The starting design is an 80-residue minibinder that lays a strand, a helix and a loop against its target, isopentenyldiphosphate isomerase from Lactococcus.

Target sequence: MELFDIYDDDRNRTGRTAERNQKLKDGEYQLIVHVNIMNTQNQLLIQQRQPHKQDFPGYWDISVGGGVRAGETSRDAAEREVFEELGLAIDLAETVPYFWIHFPNGFADEYIVHQDLELDMLNLQQTEVQNVKWASYDEVMSMLTEGTFFPYHQSMLELIFSFSEIGEKT

Starting design: MKIEYDPDLKPENPDEQVSKDQPRLIFELSPDGAKLLSDNPNITYSDLPESKQKQLEKILKIAEKLVDDGYRVLLRIPVK

All the structures and binding effects described here come from computation, and none has been measured.

Binder Arg72, Leu74 and Arg76, in strand 4, pair backbone to backbone with target His102, Trp100 and Tyr98. Helix 1 of the binder rests its Gln55, Ile59, Ile62 and Leu66 along the target's helical stretch from Ser155 to Ile166. In the binder's loop, Asp15 and Glu16 form salt bridges with target Arg13 and Arg11, respectively. This design is the first running best.

What does p.Leu75Tyr, in the binder's strand 4, do to predicted affinity? It falls sharply. Leucine lies against target Phe99 and Phe163, and tyrosine keeps both partners, but binder Leu66, Ile77 and Pro78 lose touch with target Ile101, Phe163 and Tyr98, respectively. The larger, hydroxyl-bearing ring probably fits this hydrophobic site poorly and disturbs its neighbors.

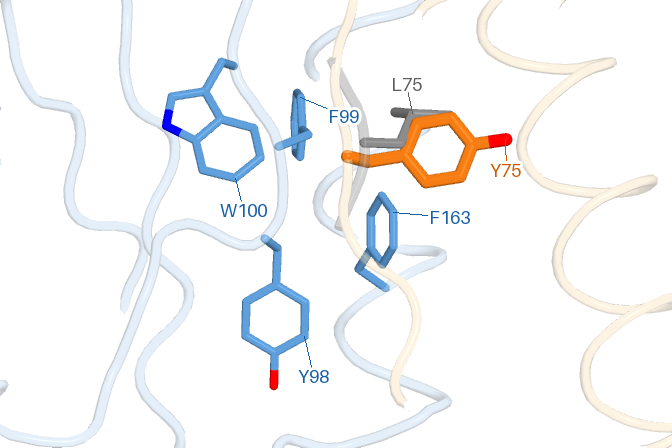
Mutation p.Leu75Tyr, with the old side chain in gray, the new one in orange, and target Tyr98, Phe99, Trp100 and Phe163 in blue. Here and below, any dashes link polar atoms that lie close in one sampled model; the text goes by what most predictions agree on, which may be fewer bonds.

How does the loop mutation p.Asn13Pro fare? It scores above the starting design and becomes the running best. Proline, like asparagine, only grazes target Arg11. Farther along the loop, binder Glu16 gains a backbone hydrogen bond to target Arg75, and binder Val18 meets target Glu94. The benefit may therefore be indirect, arising from how the loop settles.

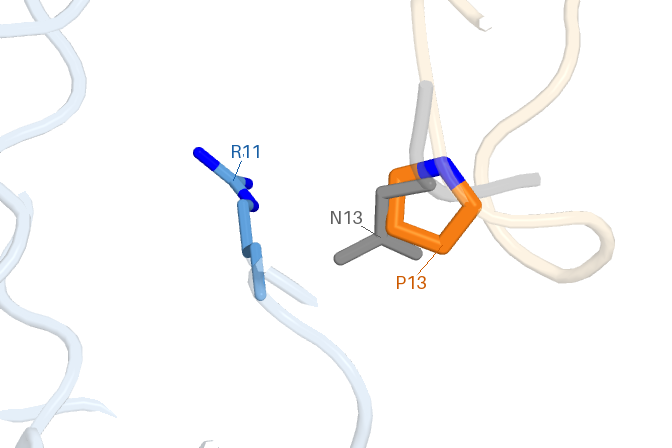
Mutation p.Asn13Pro beside target Arg11.

With Pro13 in the binder, what comes of p.Leu75Tyr? The calculation disfavors it. Tyrosine adds target Tyr98 to leucine's partners, Phe99 and Phe163, but the binder shifts position. Its loop loses the salt bridges to target Arg11 and Arg13 while making other contacts, including a salt bridge to Arg75. Again the ring seems hard to accommodate.

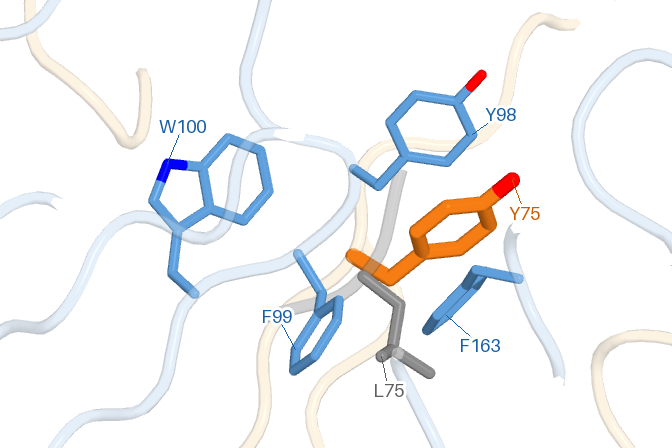
Mutation p.Leu75Tyr among target Tyr98, Phe99, Trp100 and Phe163.

Where does a design with p.Arg76Trp, in strand 4, stand? It scores below the running best. Arginine touches target Val96 and donates a hydrogen bond to the backbone of target Pro97. Tryptophan keeps the strand pairing and spreads across target Val96, Tyr98, Phe99 and Trp100, but gives up the bond to Pro97. The wider contact apparently cannot replace that polar interaction.

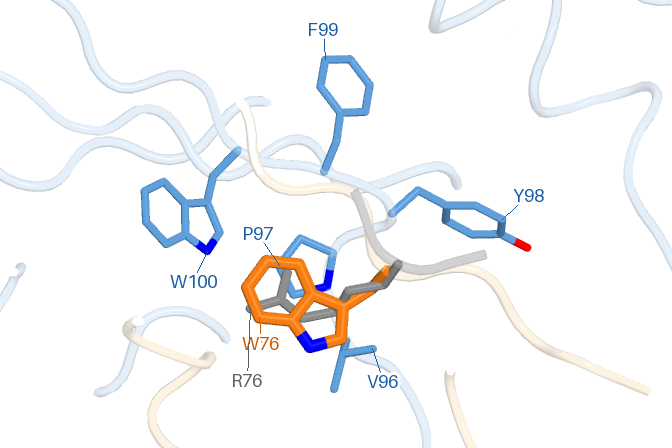
Mutation p.Arg76Trp along target Val96 to Trp100.

What follows from p.Glu16Phe in the binder's loop? Predicted affinity falls. Phenylalanine lies against target Arg11, Val96, Pro97, Trp100 and Asp109, and removes a negative charge that sits close to the acidic Asp109. However, glutamate's salt bridge to target Arg11 and backbone hydrogen bond to Arg75 disappear, as does the neighboring bridge to Arg13. On balance, this arginine-rich patch seems to suit an acid better than a ring.

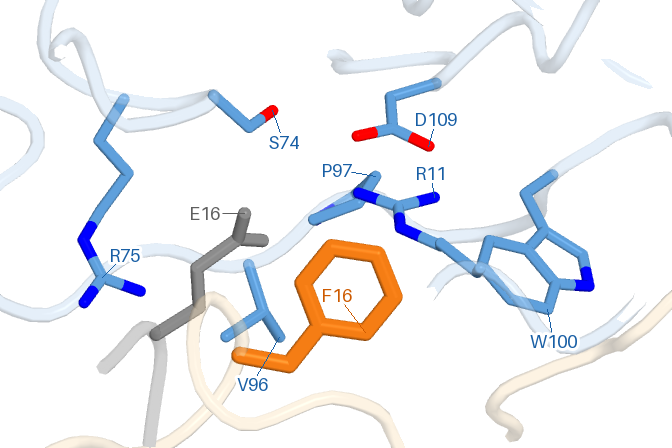
Mutation p.Glu16Phe with target Arg11, Arg75, Trp100 and Asp109.

Does p.Arg24Gln, in the binder's strand 2, make a difference? Yes, it is disfavored by the calculation. Both side chains merely brush target Val96, and nothing else changes at the interface. The mutation removes a positive charge, but the contacts do not explain the result.

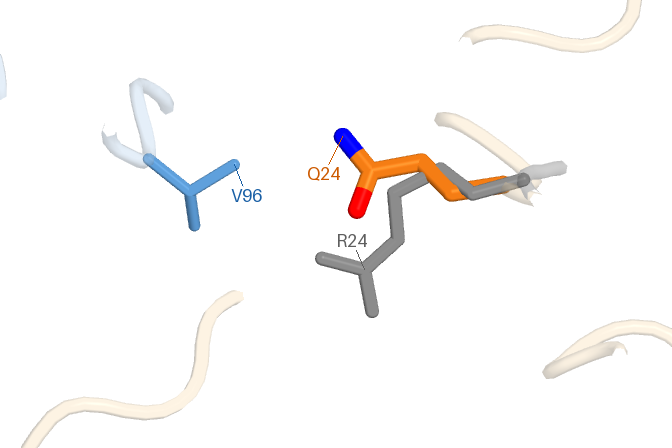
Mutation p.Arg24Gln near target Val96.

How does the calculation treat p.Arg76Phe in strand 4? This design scores below the running best. Phenylalanine preserves the backbone pairing and leans on target Tyr98 and Trp100, without arginine's contact with Val96 or hydrogen bond to Pro97. The binder's loop also loses contacts with target Arg75 and Glu94. Both aromatic replacements forfeit the Pro97 bond, which suggests that arginine's long, polar side chain matters here.

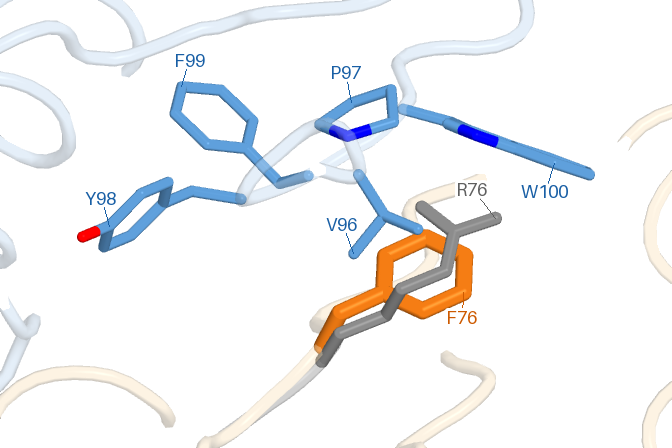
Mutation p.Arg76Phe along target Val96 to Trp100.

What is the effect of p.Asp69Asn in helix 1? Predicted affinity falls. Aspartate and asparagine both touch target His153 and hydrogen-bond to it, so the contacts alone give no reason. A charged carboxylate may be a better partner for that histidine than a neutral amide of similar shape.

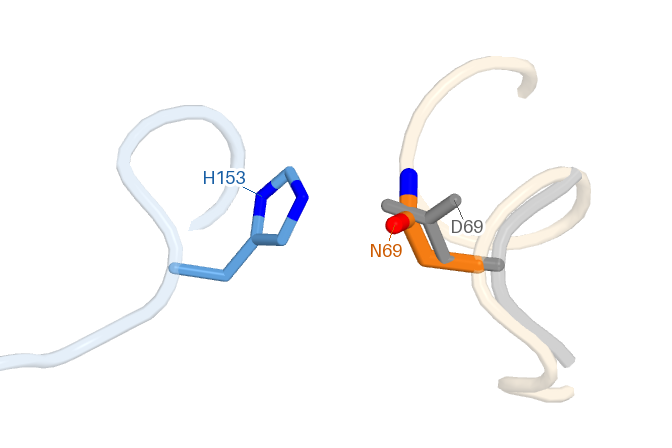
Mutation p.Asp69Asn next to target His153.

How does p.Val18Tyr, in the loop, compare with the running best? It scores far below. Valine sits against target Glu94 and Val96, whereas tyrosine meets target His102 in a shifted binding arrangement. The loop loses its salt bridges to target Arg11 and Arg13 and its backbone hydrogen bond to Arg75. The ring is probably too bulky for the place valine occupies.

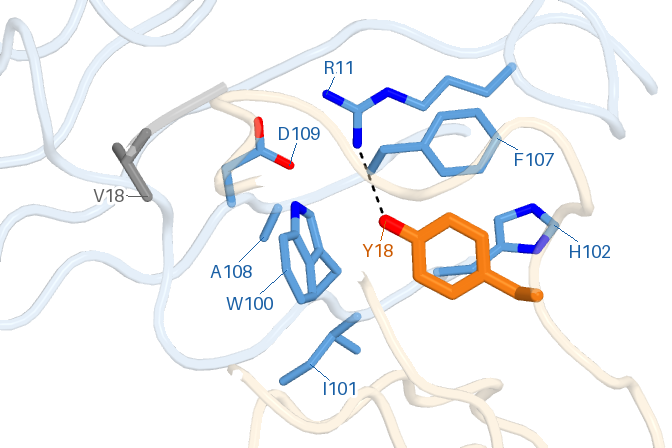
Mutation p.Val18Tyr, with the old binder overlaid on the new pose, near target Arg11, Trp100, His102 and Phe107.

What happens when the loop takes p.Pro13Glu? Predicted affinity stays about level, and proline is retained. Its faint contact with target Arg11 gives way to a glutamate with no steady partner. The loop's bonds to target Arg11, Arg13 and Arg75 are lost, while binder Lys65 gains a salt bridge to target Glu158 and binder Pro78 reaches target Phe163. These changes may offset each other, and the tie suggests that proline's rigidity is not essential.

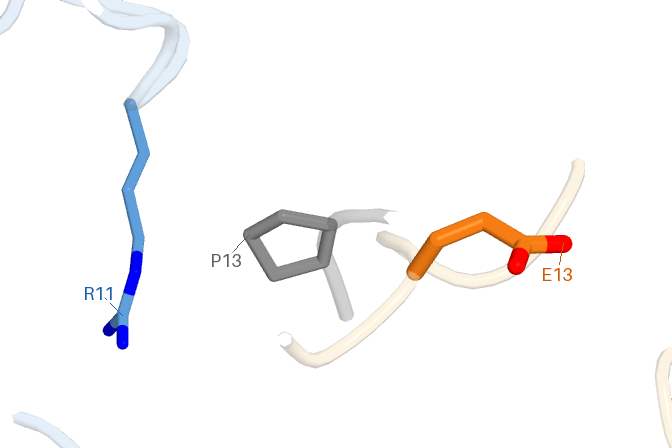
Mutation p.Pro13Glu near target Arg11.

Which way does p.Leu66Phe, in helix 1, move predicted affinity? It falls. Phenylalanine keeps leucine's contacts with target Ile101, His153 and Ser155 and adds Met156 and Leu159, while binder Lys65 forms a salt bridge with target Glu158. Those gains leave the decline unexplained, though the ring may crowd a space that leucine already fills.

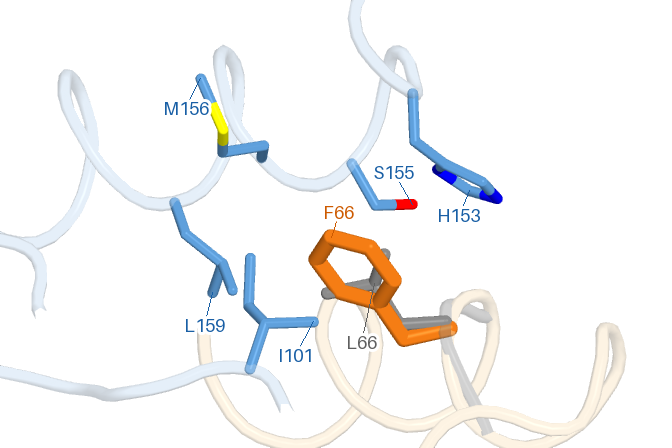
Mutation p.Leu66Phe among target Ile101, His153, Ser155, Met156 and Leu159.

What about p.Leu56Val, also in helix 1? The design scores about the same as the running best and is not carried forward. Neither side chain makes lasting contact with the target. Elsewhere the binder gains contacts with target Thr73 and Phe163 and loses others with Arg13, Arg75 and Glu94, apparently an even trade.

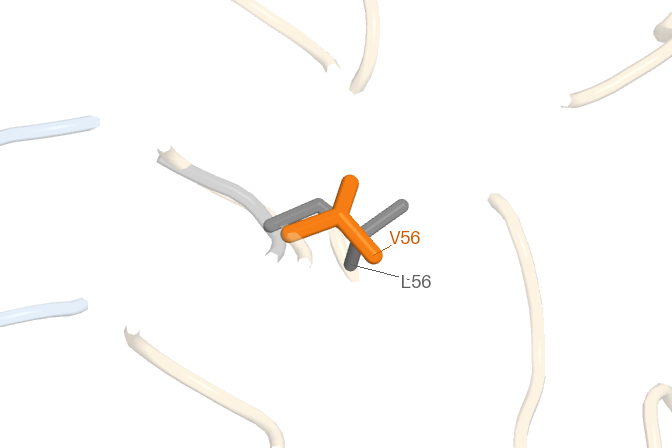
Mutation p.Leu56Val, with no target residue close enough to draw.

What does the loop mutation p.Asp15Glu bring? Predicted affinity rises, and this design, carrying Pro13 and Glu15, becomes the running best. Glutamate keeps aspartate's salt bridge to target Arg13 and also touches target Thr73. Binder Val18 moves from target Val96 to Thr95, and binder Ser19 and Lys20 gain hydrogen bonds to target Glu94. The extra methylene plausibly lets the loop hold its salt bridge while settling more closely around Glu94.

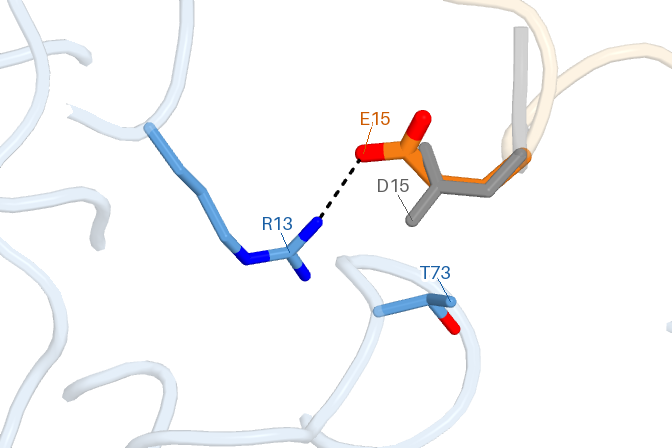
Mutation p.Asp15Glu with target Arg13 and Thr73.

How does p.Leu9Phe, at a loop position earlier in the binder, turn out? The calculation disfavors it. Neither residue steadily touches the target. Although binder Arg76 regains contact with target Val96, the loop loses its backbone hydrogen bond to target Arg75 and part of its hold on Glu94. The larger side chain may reshape the loop from within the binder.

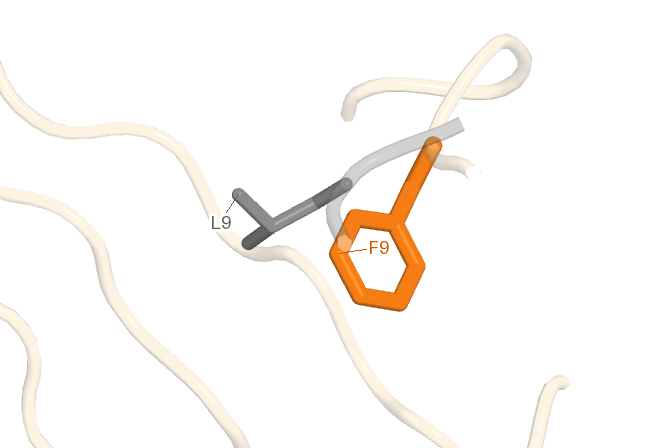
Mutation p.Leu9Phe, with no target residue near enough to be shown.

Where does p.Val18Leu, in the loop, leave the design? It scores below the running best. Valine touches target Glu94 and Thr95, while leucine meets Val96 instead. The loop sheds its salt bridge to target Arg13 and backbone hydrogen bonds to Arg75 and Glu94. Together with the tyrosine result, this points to a site suited to a compact side chain.

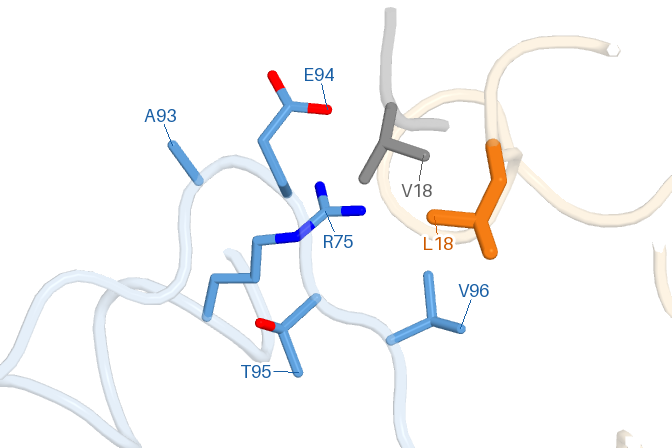
Mutation p.Val18Leu beside target Arg75 and Ala93 to Val96.

Does p.Gln55Met, in helix 1, alter predicted affinity? It is essentially unchanged, so glutamine stays. Either side chain rests against target Ile166, and the other contacts hold. The site seems to accept a polar or a nonpolar chain of about this length.

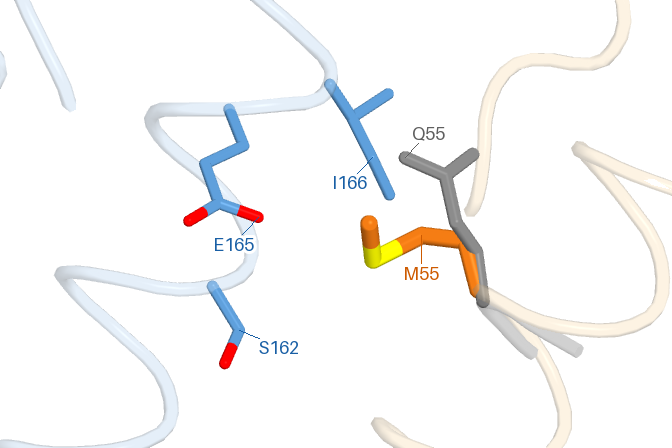
Mutation p.Gln55Met near target Ser162, Glu165 and Ile166.

What results from p.Leu74Ile in strand 4? Predicted affinity falls steeply. Both isomers lie against target Trp100 and pair with its backbone. Elsewhere, binder Ser19 loses its hydrogen bonds to target Glu94, binder Val18 slips from target Thr95 to Val96, and contacts with target Arg11 and Ser162 appear. These shifts do not clearly account for so large a drop, but isoleucine's branch next to the backbone may fit poorly against the tryptophan.

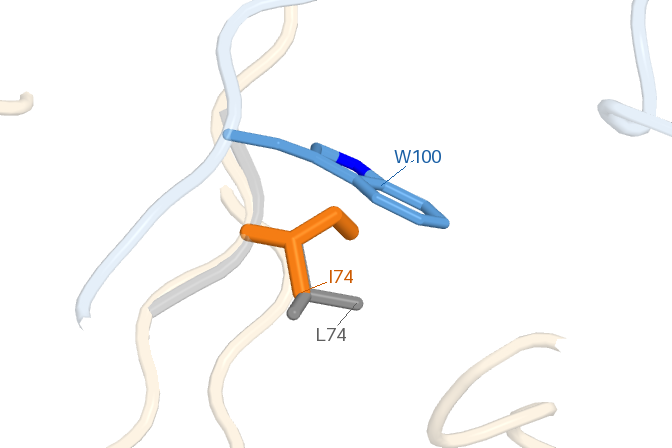
Mutation p.Leu74Ile against target Trp100.

How does the neighboring mutation p.Leu75Val fare? It is disfavored by the calculation. Leucine spans target Phe99 and Phe163, but the shorter valine reaches only Phe163. Helix 1 gains contacts with target Glu158, Leu159 and Ser162, while binder Lys20 and Arg72 lose theirs with target Glu94 and Trp100, respectively. Since tyrosine also scores below leucine, an intermediate size appears to fit best.

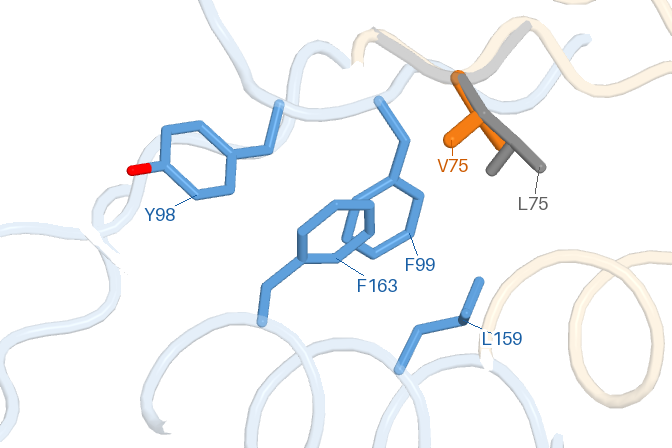
Mutation p.Leu75Val among target Tyr98, Phe99, Leu159 and Phe163.

The best design overall carries p.Asn13Pro and p.Asp15Glu. It scores above the starting design, and its interface is predicted with confidence.

Final design: MKIEYDPDLKPEPPEEQVSKDQPRLIFELSPDGAKLLSDNPNITYSDLPESKQKQLEKILKIAEKLVDDGYRVLLRIPVK

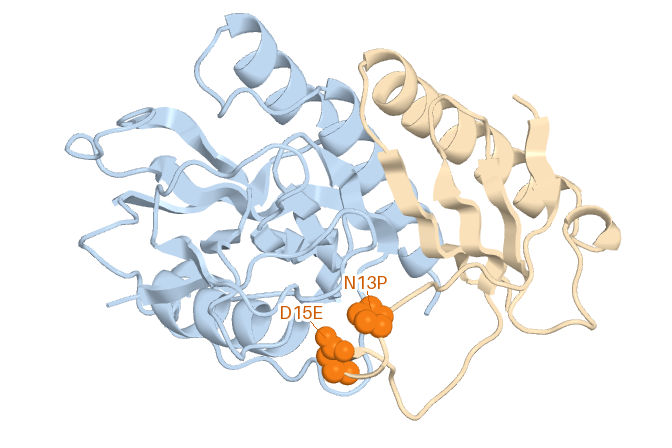
The whole final complex, with the target in pale blue, the binder in pale orange and the side chains that differ from the start as orange spheres.

Against this target, the predictions favor a binder whose positions 72, 74 and 76 pair with the target strand from Tyr98 to His102, with a helix covering the hydrophobic surface alongside. Leucine is preferred to the alternatives tried at binder position 74 against target Trp100, at 75 against target Phe99 and Phe163, and at 66 near target Ile101. Charged residues are favored at the edges, with binder Arg76 reaching the backbone of target Pro97 and binder Asp69 meeting target His153.

In the binder's loop, the predictions favor glutamates at 15 and 16 facing target Arg13 and Arg11, and a compact valine at 18, with binder Ser19 and Lys20 hydrogen-bonded to target Glu94. There is some freedom at binder position 13 (proline or glutamate), 55 (glutamine or methionine) and 56 (leucine or valine), whereas binder Leu9 and Arg24 are preferred despite having little or no contact with the target.

The calculation argues against aromatic rings at binder positions 9, 16, 18, 66, 75 and 76, against side chains that branch next to the backbone at 74 and 75, and against removing the charge at 16, 24, 69 or 76. Side chains matched to their sites in size and charge are predicted to serve better here than larger ones that simply touch more of the target.